Biochemist: The target is the bacterial small ribosomal subunit protein uS17: MPRRILIGVVTSDKTAKTRRVEIERLVRHPRYSKIIRKKTVCHAHDENNESRVGDKVEIEESRPLSKLKRWNLIRVVEKSKSVESVANDA

The starting nanobody, numbered sequentially, is: EVQLVESGGGLVQPGGSLTLSCAASGSTEGINFMAWYRQAPGKKRELVAGIFDDGNTFYADSVKGRFTISRDNAKNSVYLQMNSLRAEDTAVYYCAVYNLLLDPELHWGQGTLVTVSS

Folding the sequences together gives this model.
């Protein structure tokens, strides 16, 4: 049976085979109809180190691989733009 | 609730073409990603093509140049034009949507069978 699949953005790739992925959610402001953007963090296993910071990725729920790593990175669905004016902040 | 209505599957000969359609209705505000997945017998379900609300697209390497995804934002509908079909494209094709205002997970249609066979 399919496990949960999320779409998120990689925000850290500094540890091999581990990616920090931010999952965006929109919530209406409690008093106004203004939309508030909220983010949560998932840690995903990227066996082949195929993703980089800024990539949009598909992650799938898995057995816990460590205390925090409960997701597998399945694929990059949109690569970050390599020609961005500030592409090298590392 | 969101409802996904799929159509367009069927039997086609190798080299043929099909168009899959999927319309989302109900709680459609916040949809930012619409996609087609497929699952062949004995295989894992895989992303075939996806399209974001800004028009950016994704295609699996196995379908690039043959399949085209498009969407109609006014109708919350997504389409998959499948050309030059091969036997390996035989699968159940699932429409999927990702909605930022709902639970952060893909929501699935019931699937439509595509069979490519002589």

Every structure and effect here is predicted, and none is measured.

Does the nanobody's Leu100→Gln variant hold on to the target more tightly?

Structural biologist: Seemingly not; its predicted grip loosens. In CDR3, either residue lies against target Leu26 and forms a backbone-to-backbone hydrogen bond with it. The contacts don't explain the loss, though a polar amide may suit that greasy neighbour less well.

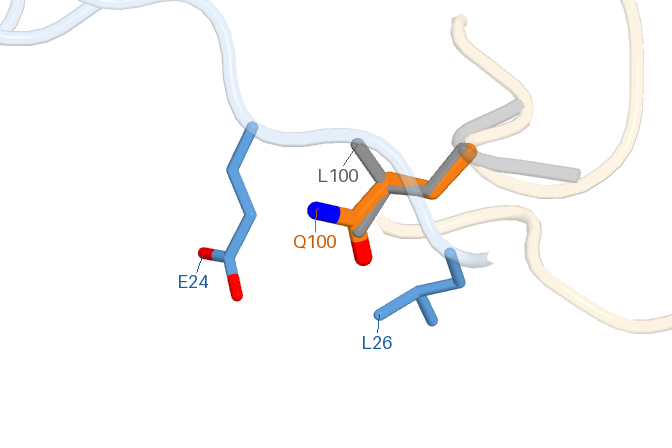
Leu100→Gln beside target Glu24 and Leu26, with the old side chain gray, the new one orange and target residues blue. These views use one predicted model apiece and draw its polar contacts as dashes; only those that persist from model to model count as bonds in the text.

Biochemist: Is Tyr98→Gln a gain-of-affinity edit?

Structural biologist: Yes, predicted affinity improves. This CDR3 tyrosine rests on target Leu6 and Ile7. Glutamine gives up Leu6 but keeps Ile7 and hydrogen-bonds to its backbone, which probably anchors the loop. Binder Tyr37, Leu47 and Pro104 also gain contact with target Ile5, Glu58 and Leu6, respectively. This becomes the best design so far.

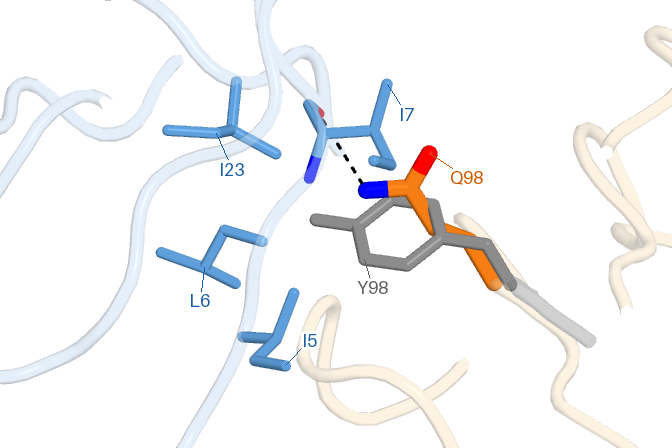
Tyr98→Gln with target Ile5, Leu6, Ile7 and Ile23.

Biochemist: Which bin does Phe52→Glu belong in: stronger binder, weaker binder, or no change?

Structural biologist: A much weaker binder, by prediction. In CDR2, Phe52 covers target Ile7, Lys56 and Val77, whereas the glutamate variant cannot be placed reliably on the target. A carboxylate presumably suits this largely nonpolar patch poorly, despite the lysine.

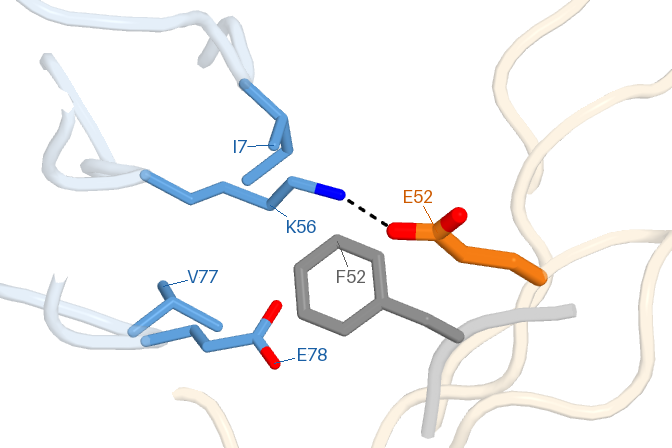
Phe52→Glu with target Ile7, Lys56, Val77 and Glu78.

Biochemist: Would you classify Phe58→Leu as affinity-enhancing, affinity-reducing, or neutral?

Structural biologist: Affinity-reducing, as modelled. Phe58 in CDR2 spans target Arg75 and Val77, but leucine reaches only Val77. Binder Tyr37 and Leu47 also lose their new contacts. A flat ring likely offers the arginine a better surface, and Phe58 stays.

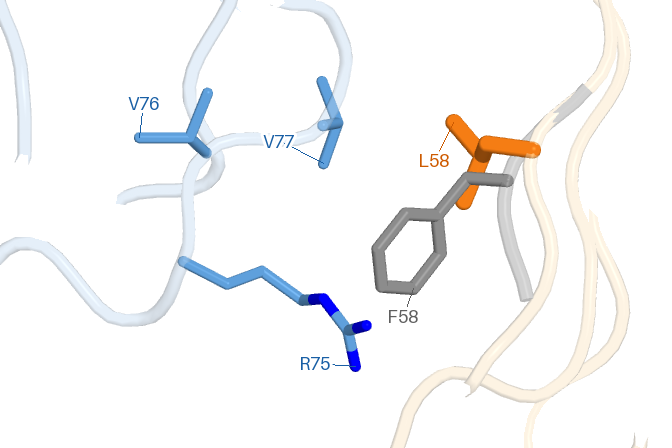
Phe58→Leu with target Arg75, Val76 and Val77.

Biochemist: Does Asn56→Ser give a tighter hold?

Structural biologist: Apparently not; the computed grip stays similar. Serine keeps this CDR2 position's hydrogen bond to target Glu78 but loses the packing against it, while binder Phe33 picks up target Val77. A small polar group seems sufficient, but the edit isn't kept.

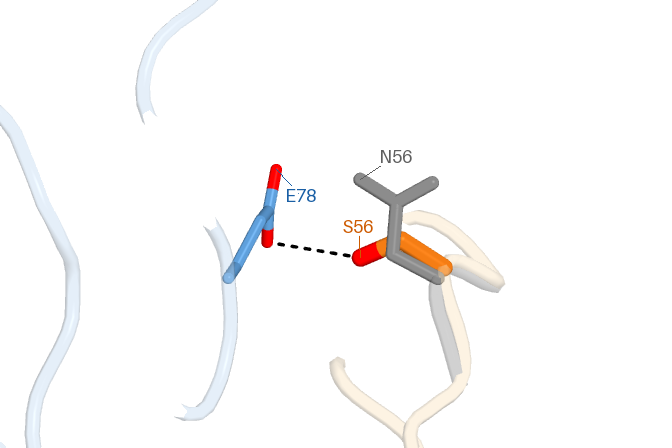
Asn56→Ser with target Glu78.

Biochemist: Does Leu102→Ile bring a gain in affinity?

Structural biologist: No, predicted affinity is about the same. Both versions of this CDR3 residue hydrogen-bond to target Arg25 through their own backbone, so side-chain branching probably matters little. Leu102 remains.

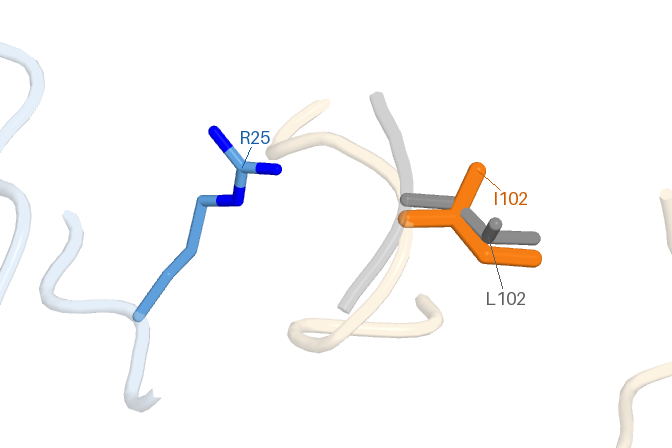
Leu102→Ile with target Arg25.

Biochemist: Sort Phe58→His together with Leu100→Glu: stronger, weaker, or no change?

Structural biologist: Predicted to be far weaker. His58 still meets target Arg75 and Val77, and Glu100 keeps the backbone bond and packing with target Leu26, so the contacts leave this unexplained. Glutamate might be repelled by nearby target Glu24, and histidine is more polar than phenylalanine, but neither edit can be blamed alone.

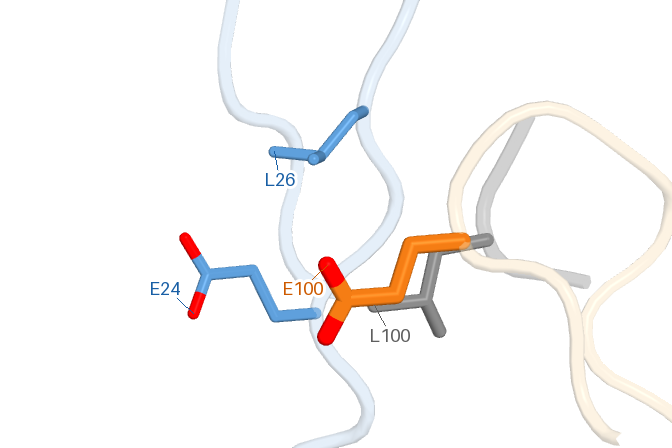
Leu100→Glu with target Glu24 and Leu26.

Biochemist: Is the Phe58→Tyr variant affinity-enhancing, affinity-reducing, or neutral?

Structural biologist: Neutral, in the predictions. Tyrosine lies across target Arg75 and Val77 just as phenylalanine does. That suggests the shared ring does the work and the hydroxyl adds little. Phe58 is retained.

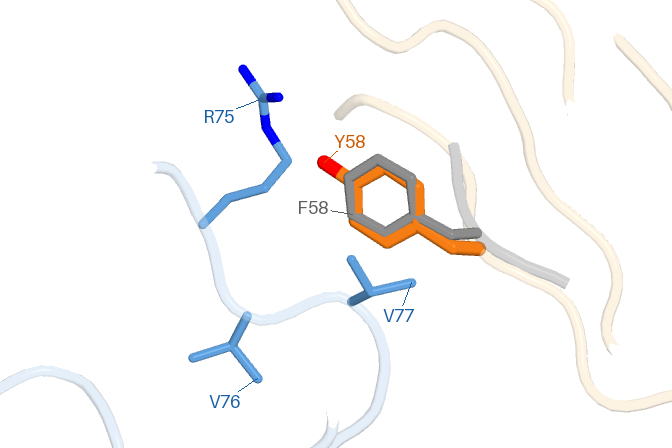
Phe58→Tyr with target Arg75, Val76 and Val77.

Biochemist: Does the Asp103→Tyr variant grip the target more firmly?

Structural biologist: Seemingly not; its modelled hold stays similar. Asp103 in CDR3 only grazes target Arg25, and tyrosine finds no lasting partner on the target. The position appears peripheral, and the edit is dropped.

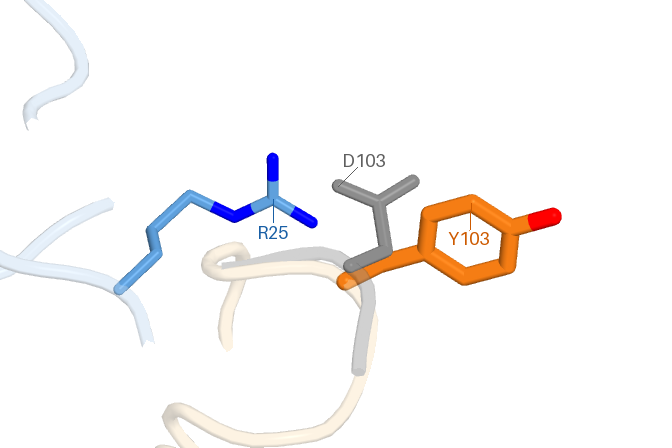
Asp103→Tyr with target Arg25.

Biochemist: Is Phe52→Trp with Gln98→Phe a gain-of-affinity pair?

Structural biologist: No, it sharply reduces predicted affinity. Beforehand, Phe52 sits on target Ile7, Lys56 and Val77, and Gln98 bonds to the Ile7 backbone. Afterwards, no dependable binding arrangement emerges. Tryptophan may be too bulky, and phenylalanine's side chain cannot make that hydrogen bond, but their effects can't be separated.

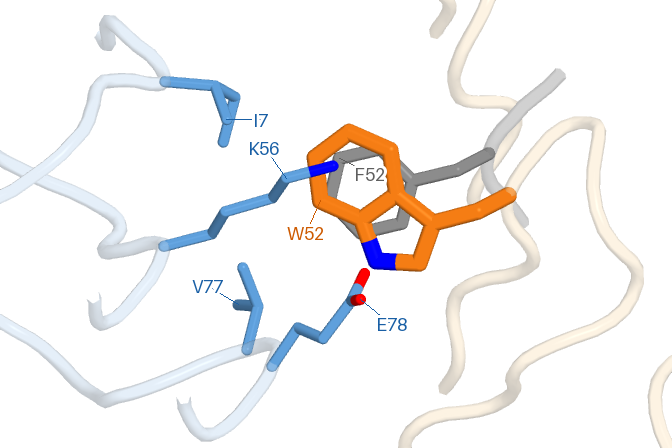
Phe52→Trp with target Ile7, Lys56, Val77 and Glu78.

Biochemist: Where does Leu106→Tyr fall: stronger binder, weaker binder, or no change?

Structural biologist: A weaker binder is expected. This CDR3 position keeps its packing and backbone pairing with target Ile5, and tyrosine even reaches target Ile7. The contacts don't account for the decline; perhaps the larger ring fits awkwardly along the target's strand.

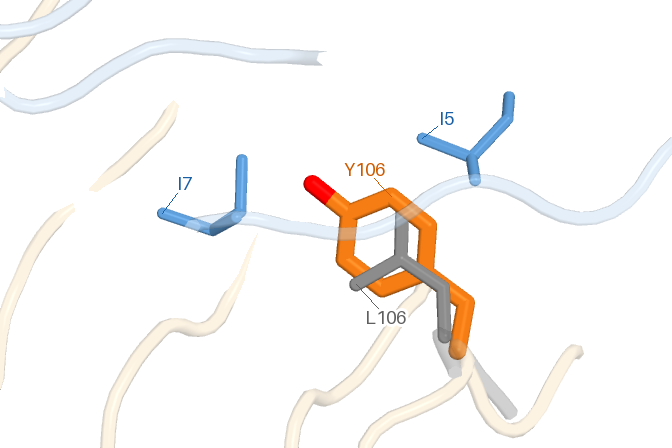
Leu106→Tyr with target Ile5 and Ile7.

Biochemist: Classify Leu100→Lys plus Asp103→Pro: enhancing, reducing, or neutral?

Structural biologist: Affinity-enhancing, as computed. Lysine preserves leucine's packing and backbone bond with target Leu26, and adds packing and a salt bridge with target Glu24. Pro103, like aspartate, just brushes target Arg25. Binder Arg45 loses contact with target Pro2, and binder Glu105 loses a salt bridge to target Arg4.

The new charge pair is a plausible cause, but proline may also stiffen the loop, so neither gets sole credit. Both edits join the best design so far.

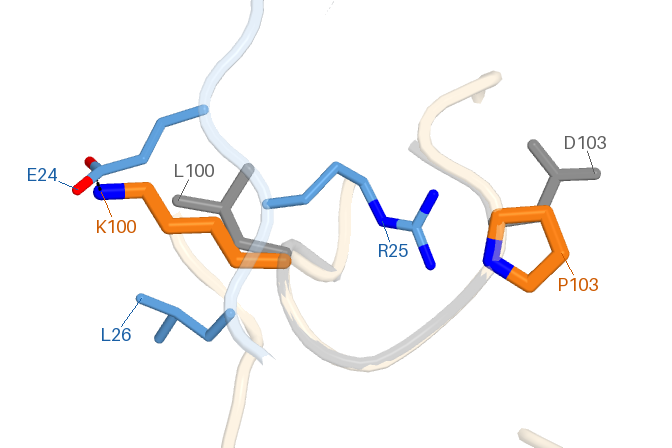
Leu100→Lys and Asp103→Pro with target Glu24, Arg25 and Leu26.

Biochemist: Does the Gln98→Ile variant hold on more tightly?

Structural biologist: It seems not; the predicted grip slackens. Isoleucine still touches target Ile7, but the hydrogen bond to that residue's backbone disappears. Together with the tyrosine comparison, this suggests that the bond is what makes glutamine valuable here.

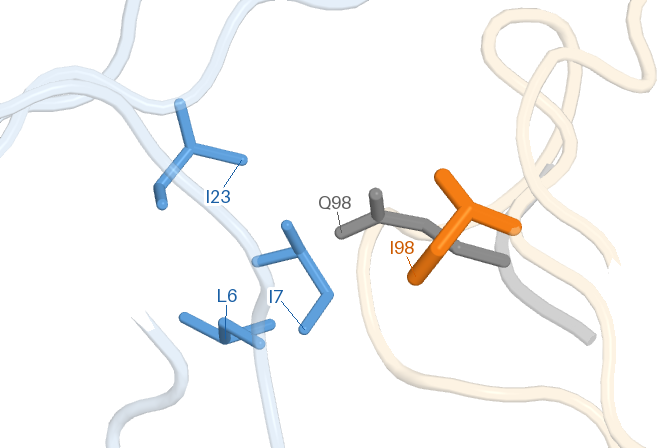
Gln98→Ile with target Leu6, Ile7 and Ile23.

Biochemist: Does combining Phe33→Glu and Gln98→Pro raise affinity?

Structural biologist: No, computed affinity falls steeply. Phe33 in CDR1 and Gln98 both press against target Ile7, and with both replaced the nanobody's placement is uncertain. A charge beside that hydrophobic residue could be responsible, as could proline's rigid backbone and lack of a side-chain amide.

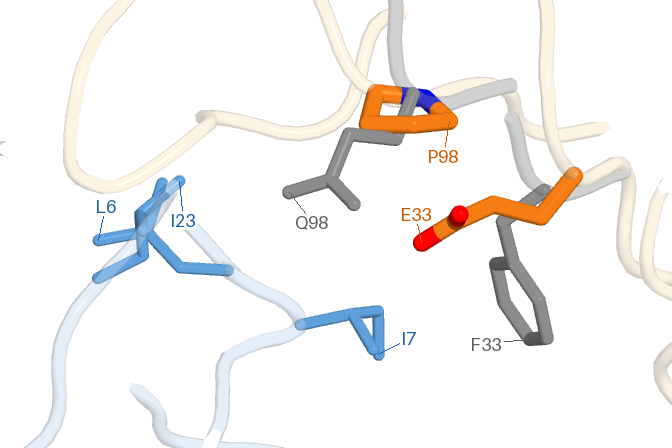
Phe33→Glu and Gln98→Pro laid onto the earlier design's pose, with target Leu6, Ile7 and Ile23.

Biochemist: Which bin takes Leu101→Phe: stronger, weaker, or no change?

Structural biologist: A stronger binder, by prediction. Leucine at this CDR3 position contacts only target Leu26, while phenylalanine extends to target Arg28 and Ile35 as well. The broader ring probably buries more surface, outweighing the lost contact between binder Leu47 and target Arg75. This edit is carried forward.

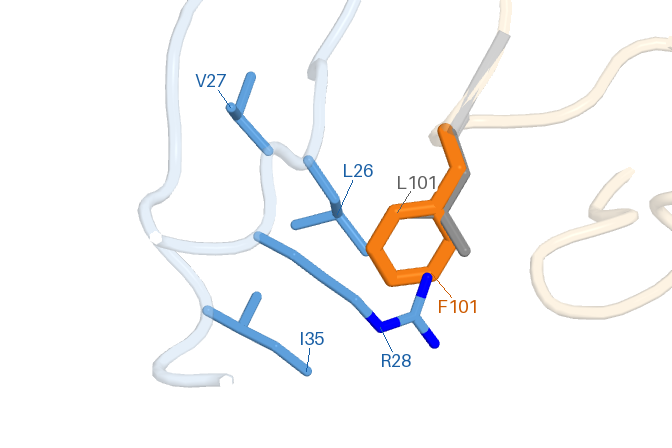
Leu101→Phe with target Leu26, Val27, Arg28 and Ile35.

Biochemist: Would you call Phe33→Ile affinity-enhancing, affinity-reducing, or neutral?

Structural biologist: Strongly affinity-reducing, as modelled. Phe33 leans on target Ile7, and the isoleucine variant has no trustworthy position on the target. Since isoleucine is also hydrophobic, the ring's shape or reach likely matters.

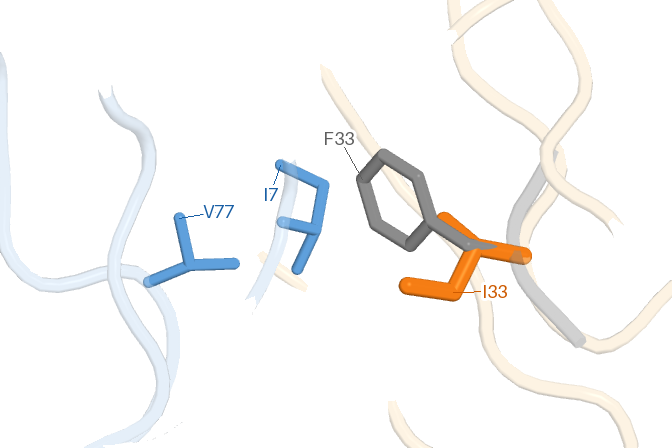
Phe33→Ile laid onto the earlier design's pose, with target Ile7 and Val77.

Biochemist: Which design is best overall?

Structural biologist: The one carrying Tyr98→Gln, Leu100→Lys, Leu101→Phe and Asp103→Pro. It is predicted to bind far better than the starting nanobody, with a confidently modelled interface. Its sequence is: EVQLVESGGGLVQPGGSLTLSCAASGSTEGINFMAWYRQAPGKKRELVAGIFDDGNTFYADSVKGRFTISRDNAKNSVYLQMNSLRAEDTAVYYCAVQNKFLPPELHWGQGTLVTVSS

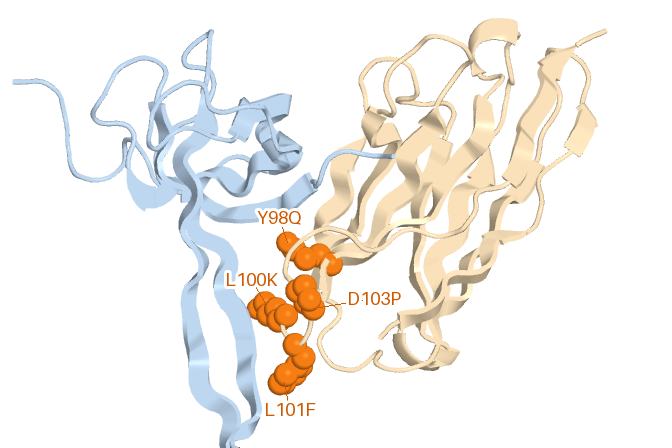
The whole final complex, with the target pale blue, the binder pale orange and side chains that differ from the start as orange spheres.

Biochemist: What does this target want from a binder?

Structural biologist: The predictions favor aromatic rings over the nonpolar parts of its strands. Binder Phe33 and Phe52 meet target Ile7, Phe or Tyr at binder position 58 spans target Arg75 and Val77, and binder Phe101 covers target Leu26, Arg28 and Ile35.

They also favor well-placed polar groups. Binder Gln98 bonds to the backbone of target Ile7, while the binder's backbone at 100 and 106 pairs with target Leu26 and Ile5. Binder Lys100 opposite target Glu24 is favored too, at least alongside Pro103. Binder positions 56, 102 and 103 tolerate the single edits tried.

The predictions argue against replacing the binder's rings with isoleucine at 33, glutamate at 52 or leucine at 58. They also disfavor glutamine, and possibly glutamate, at 100, a bulky tyrosine at 106, and giving up the hydrogen bond at 98.